# A minibinder against a Bifidobacterium XRE-family regulator

The target was an XRE-family transcriptional regulator from Bifidobacterium, or possibly one domain of it. Its site was mostly helical, with aromatic and small side chains bordered by charged residues and a loop.

Target sequence: MGDQNQYDYRELAYDLHKAAGDLLEDLVALRKSRCMTQRQLAAGMNVSQSYVSQIENGETNLVSLLTDYALEVGARITYVVEPAEQRPKGSRDAFRQEGIADGNGR

Starting 65-residue binder: SSLKKKKLRHAKVLVNFGIFMAKKEGLRIPTKKEIKDFIKSVVSGPEPNQKKDRDKMMRIIKKPQ

All structures and outcomes here were computed, and none was measured in a laboratory. Binder helix 1 supplied most of the interface, while helix 3 reached target R10 and Y14. Each variant was made from the running best, initially the starting design.

## Around target Y14 and H17

With V13Y/R54N, predicted affinity fell sharply. Binder V13, in helix 1, had rested against target H17 and K18, and binder R54, in helix 3, against target Y14. The variant could not be placed reliably, so crowding by the larger tyrosine was only a possible explanation.

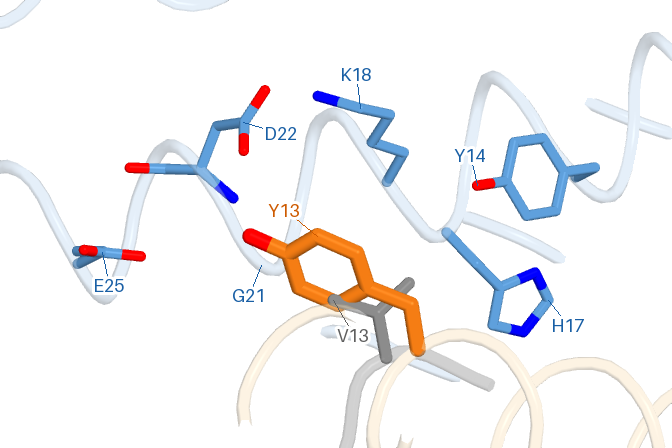
V13Y near target H17, K18 and G21, with the old side chain gray, the new one orange and target residues blue. Dashes in these pictures mark polar contacts in a single prediction; a bond that most other predictions lack is treated as absent in the text.

M21F/Q50N, placed in the running best, shifted predicted binding far downward. Binder M21 had touched target R10, and Q50 on binder helix 3 had touched target Y14. No dependable arrangement emerged; a rigid ring may have fitted poorly, or the shorter amide may have fallen short.

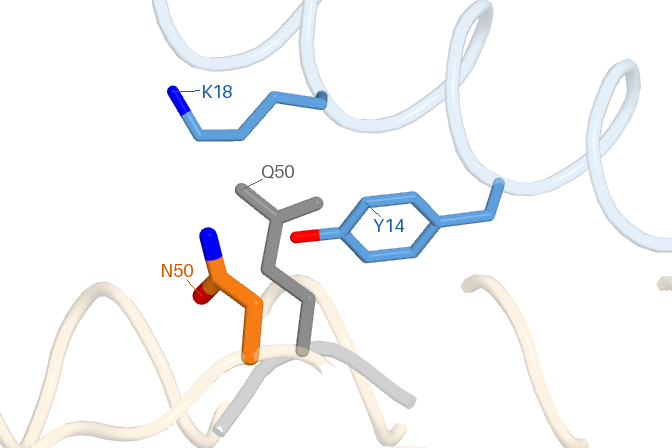
Q50N beside target Y14 and K18.

The V13Y/N16R/Q50H variant's modelled binding greatly underperformed the running best. Binder N16 had hydrogen-bonded to the backbone of target N57 and G58, a geometry that a long arginine might struggle to reproduce. With the new contacts uncertain, no single mutation could be blamed.

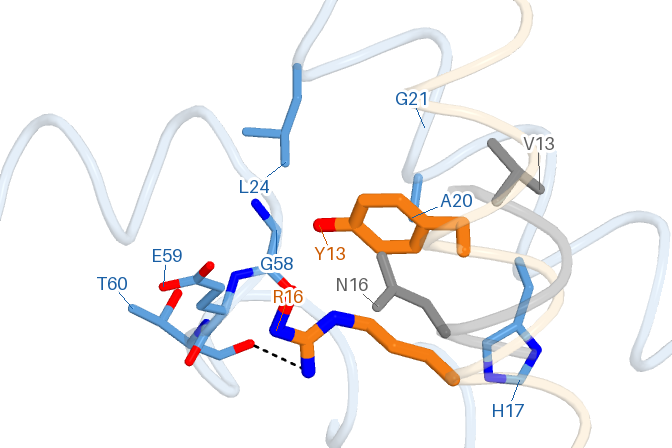
V13Y and N16R near target H17, G58, E59 and T60.

## The polar edges of helix 1

The K12S/E25Q variant was expected to bind much less avidly than the running best. Binder K12 had hydrogen-bonded to target N57, and binder E25 had formed a salt bridge with target R10. Serine shortened one side chain and glutamine neutralized the other, perhaps explaining why no convincing complex appeared.

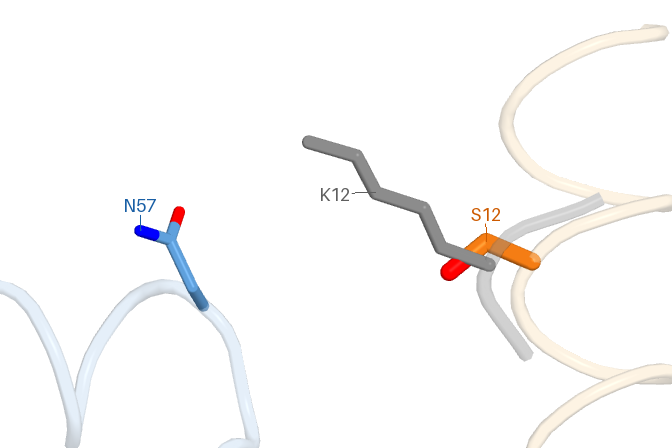
K12S beside target N57.

For K24L/E25Q, computed affinity worsened greatly. Binder K24 had lain against target Y9 and paired with target D68 and E72. The variant's position was unresolved, but neither replacement carried the charge needed for the salt bridges at this end of the helix.

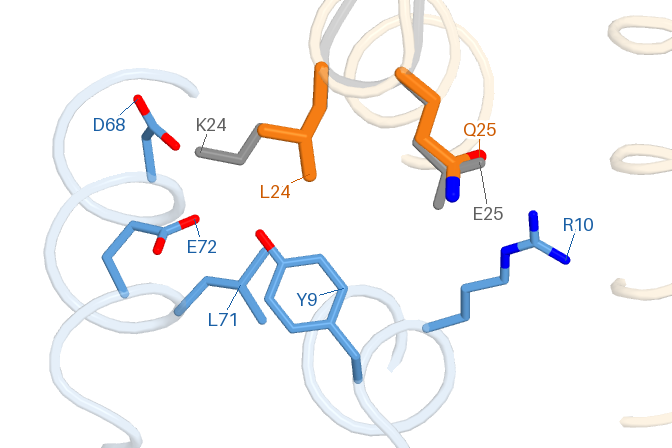
K24L and E25Q, overlaid on the earlier design's pose, near target Y9, R10, D68 and E72.

Introducing R9K/F20K/E25K moved predicted binding steeply down. Binder R9 had paired with target E25, while binder F20 had nestled among target A13, H17, S64, T67, D68 and L71. No trustworthy placement remained. Burying a lysine at position 20 could have been costly, as could facing target R10 with another at position 25.

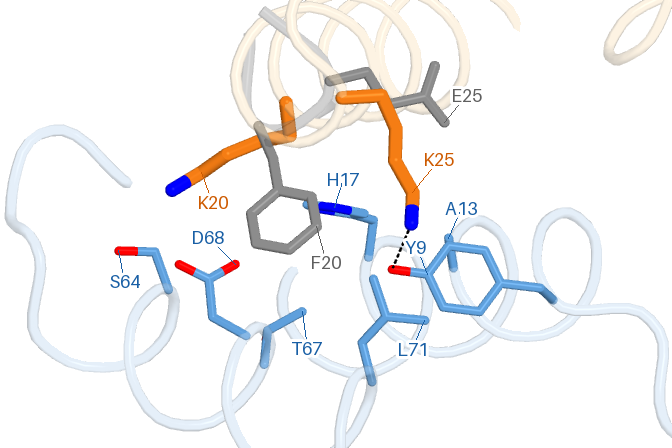
F20K and E25K with target Y9, A13, H17, D68 and L71.

## The aromatic center and its neighbors

In predicted binding, F17T/R54D fell far short of the running best. Binder F17 had covered target A13, Y14 and H17, with binder R54 also against that tyrosine. Both replacements were smaller and probably left this surface less covered, although the new arrangement was unclear.

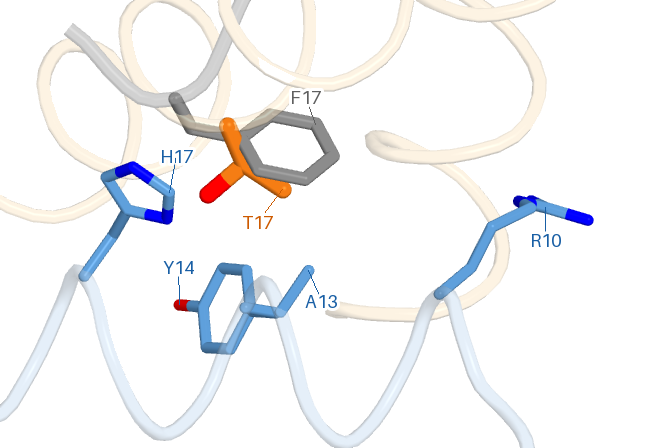
F17T among target R10, A13, Y14 and H17.

The R9H/K12N/F20L variant was predicted to bind far more weakly. Its contacts could not be assigned. Leucine kept binder position 20 hydrophobic but lacked the broad ring, while the shorter residues at 9 and 12 may have missed target E25 and N57.

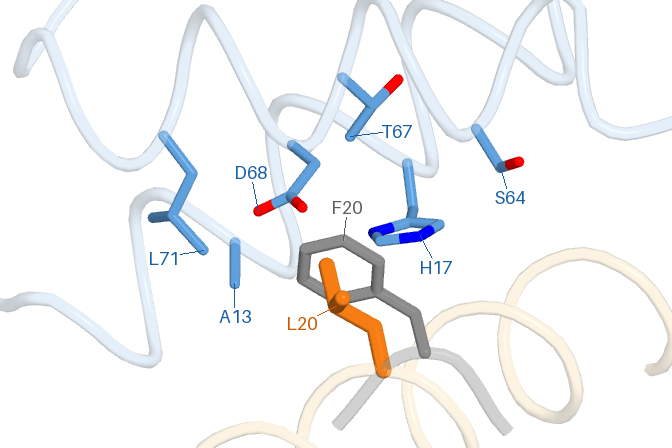
F20L among target A13, H17, S64, T67, D68 and L71.

With F20K/Q50T, modelled affinity worsened. Binder K20 still touched target H17 and gained a salt bridge with D68, but lost the ring's other packing; binder T50 stayed against target Y14. Binder K24 lost its bridge to target D68, and hydrogen bonds from binder K12 to target N57 and binder N16 to target G58 disappeared. Apparently neither the new bridge nor added contact between binder M21 and target Y9 repaid those losses.

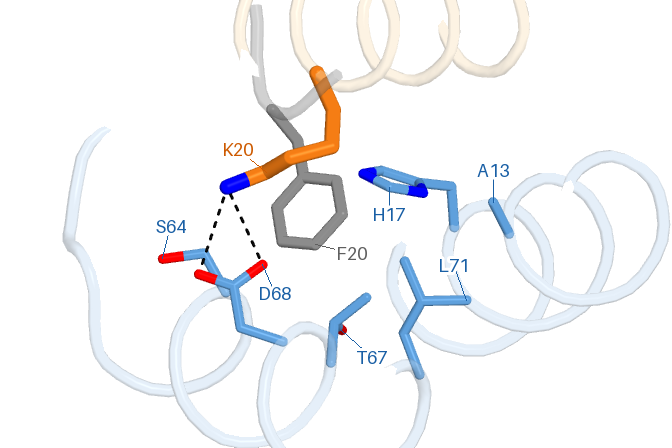
F20K near target H17, T67, D68 and L71.

V13E/L14M/E25A, added to the running best, shifted predicted binding very unfavorably. Binder L14 had leaned on target Y14. Without a reliable complex, methionine's effect could not be separated from charging a packing position at 13 or removing the acid opposite target R10.

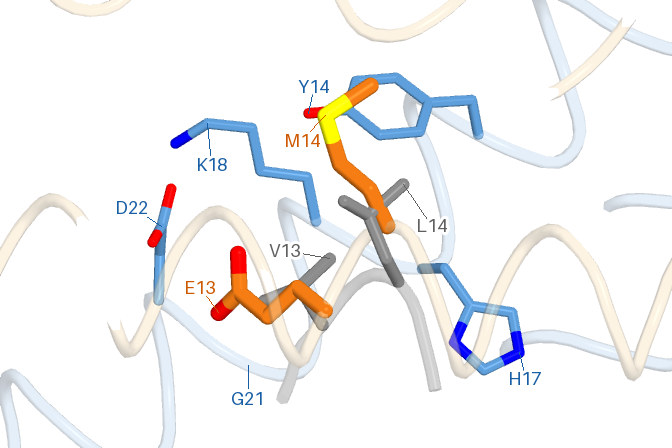
V13E and L14M near target Y14, H17 and K18.

The K12L/K24L variant's computed binding trailed the running best by a wide margin. Its placement was uncertain, but leucines could supply neither the hydrogen bond to target N57 nor the salt bridges to D68 and E72. The starting design remained the running best.

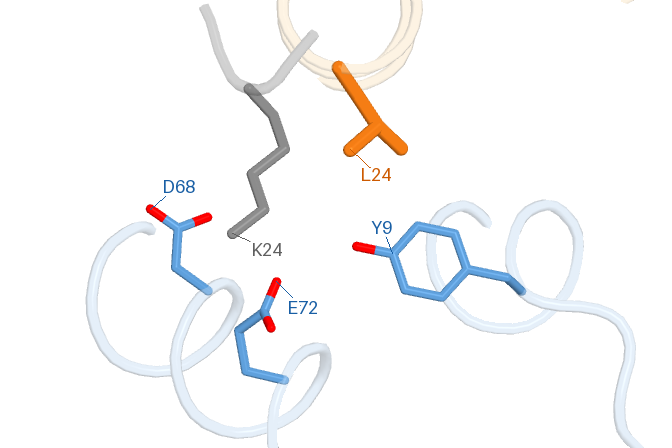
K24L beside target Y9, D68 and E72.

## Target R10 and the middle of the site

The F17W/K62M variant was expected to bind more avidly and became the running best. Binder W17 kept the packing on target A13, Y14 and H17, extended it to R10, and hydrogen-bonded to the R10 backbone. Tryptophan offered a larger ring system and an NH donor that phenylalanine lacked. In helix 3, binder M62 only grazed target R10 but removed a positive charge beside it. Either mutation, or both, could have helped.

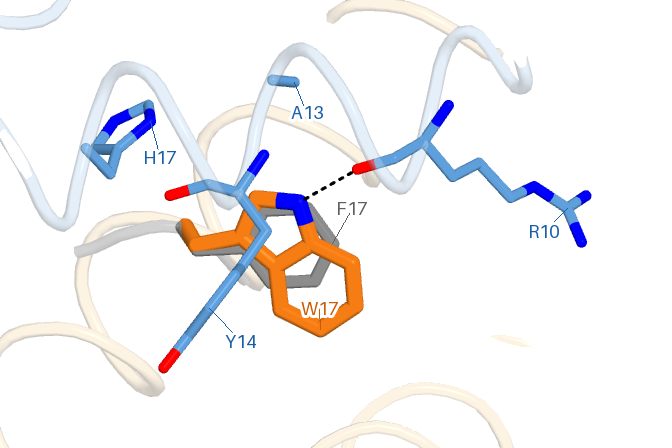
F17W among target R10, A13, Y14 and H17.

After W17G/F20K, predicted affinity dropped steeply. Both central rings of the binder, which had shared target H17, were gone, and no credible complex was found. Glycine's flexibility may also have destabilized helix 1.

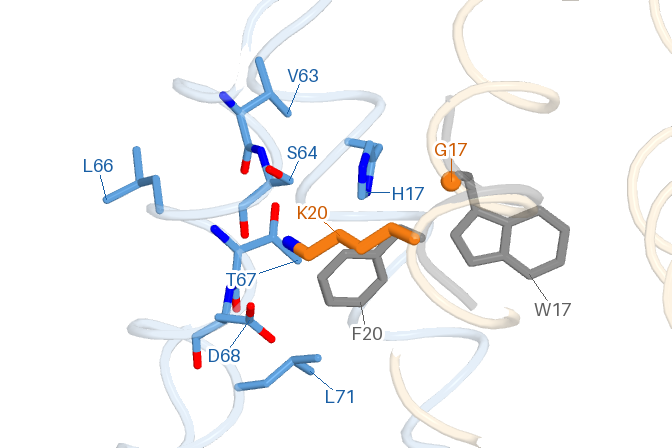
F20K and W17G, overlaid on the earlier design's pose, with target H17, S64, T67 and D68.

Placing N16D/M21F/K24F in the running best greatly weakened modelled binding. The new contacts were undetermined. Aspartate lacked the hydrogen-bond donor that binder N16 could offer the target backbone, while the phenylalanines added bulk near target R10 and removed the charge facing D68 and E72.

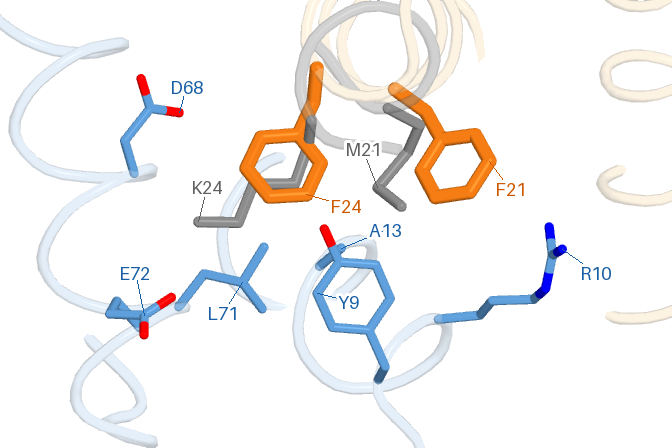
K24F and M21F near target Y9, R10, D68 and E72.

The L14Y/N16Y/F20Q variant badly underperformed the running best in predicted binding. It had no well-defined position on the target. A tyrosine at binder position 16 may have crowded the target loop at G58, and glutamine probably replaced the packing of binder F20 poorly.

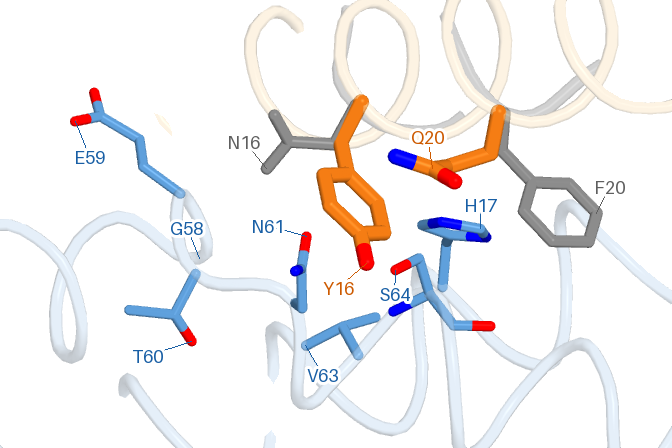
F20Q and N16Y, overlaid on the earlier design's pose, near target H17, G58, T60 and S64.

## Toward target K18 and N57

The F38L/N49D/Q50E variant was predicted to bind more avidly, and all three mutations were carried forward. Binder E50 stayed against target Y14 and added packing and a salt bridge with K18. Nearby, target Y14 gained a hydrogen bond from binder H10 and contact with binder V13, while losing binder L14. The new charge pair was a plausible cause, but it was not isolated. Binder positions 38, in helix 2, and 49, in a loop, had no consistent target contact before or after.

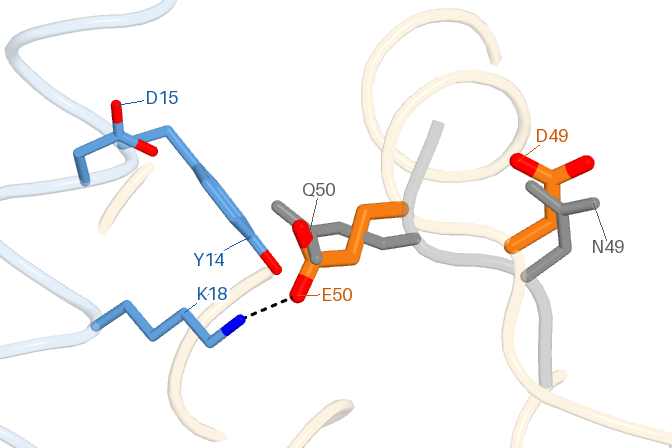
Q50E and N49D near target Y14, D15 and K18.

With R9K/K12Q, predicted affinity was roughly maintained, and the running best stayed unchanged. Binder K9 kept the bridge to target E25, added one to D22 and touched G21. Binder Q12 rested against target N57 without the earlier hydrogen bond. A gain may have offset a loss, or both changes may have mattered little.

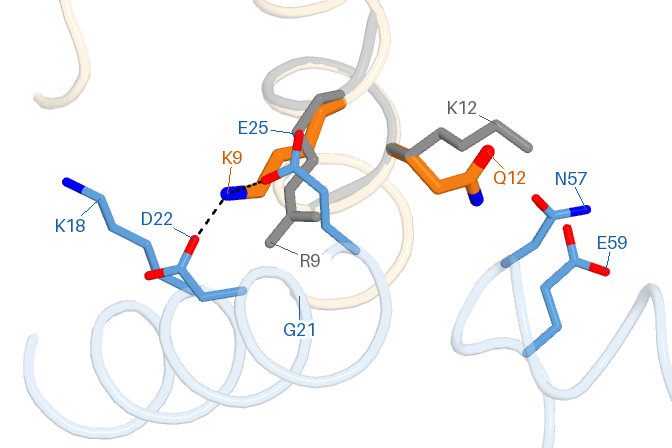
R9K and K12Q near target G21, D22, E25 and N57.

K5H/K12Y/V13L, placed in the running best, shifted predicted binding unfavorably and was not kept. Binder position 5 made no lasting contact either way. Binder Y12 traded the hydrogen bond to target N57 for packing, and binder L13 still met target Y14, H17 and K18. However, binder H10 lost its hydrogen bond to target Y14, and binder E50 its packing on target K18, suggesting that extra bulk disturbed neighboring contacts.

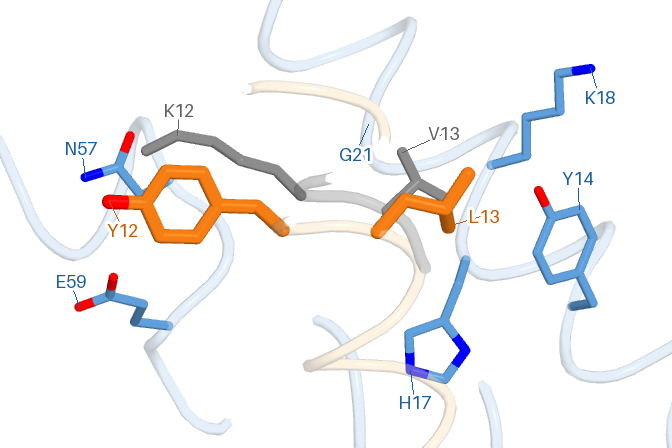
V13L and K12Y near target Y14, H17, K18 and N57.

## The whole interface

The overall best design carried F17W/F38L/N49D/Q50E/K62M. Its interface was confidently modelled, and its predicted binding was far better than that of the start.

Final sequence: SSLKKKKLRHAKVLVNWGIFMAKKEGLRIPTKKEIKDLIKSVVSGPEPDEKKDRDKMMRIIMKPQ

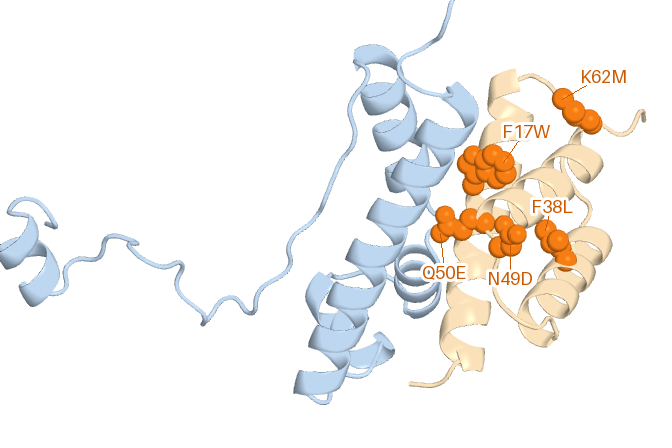
The final complex, with the target pale blue, the binder pale orange and side chains that differ from the start as orange spheres.

The predictions favored an aromatic center on binder helix 1, with W17 spanning target R10, A13, Y14 and H17, and F20 reaching from target A13 and H17 to L71. Around it they favored a compact V13, a flexible M21, and N16 for hydrogen bonds to the target backbone.

At the edges they favored complementary charges: binder arginine or lysine at 9 facing target E25, binder K24 facing target D68, binder E25 facing target R10, binder E50 facing target K18, and binder R54 facing target E11. Binder H10 and K12 added hydrogen bonds to target Y14 and N57.

Because mutations always came in groups, these preferences remained inferences. The predictions argued against shrinking or charging the central rings, enlarging binder positions 13 and 16, neutralizing binder K24 or E25, and placing positive charge beside target R10.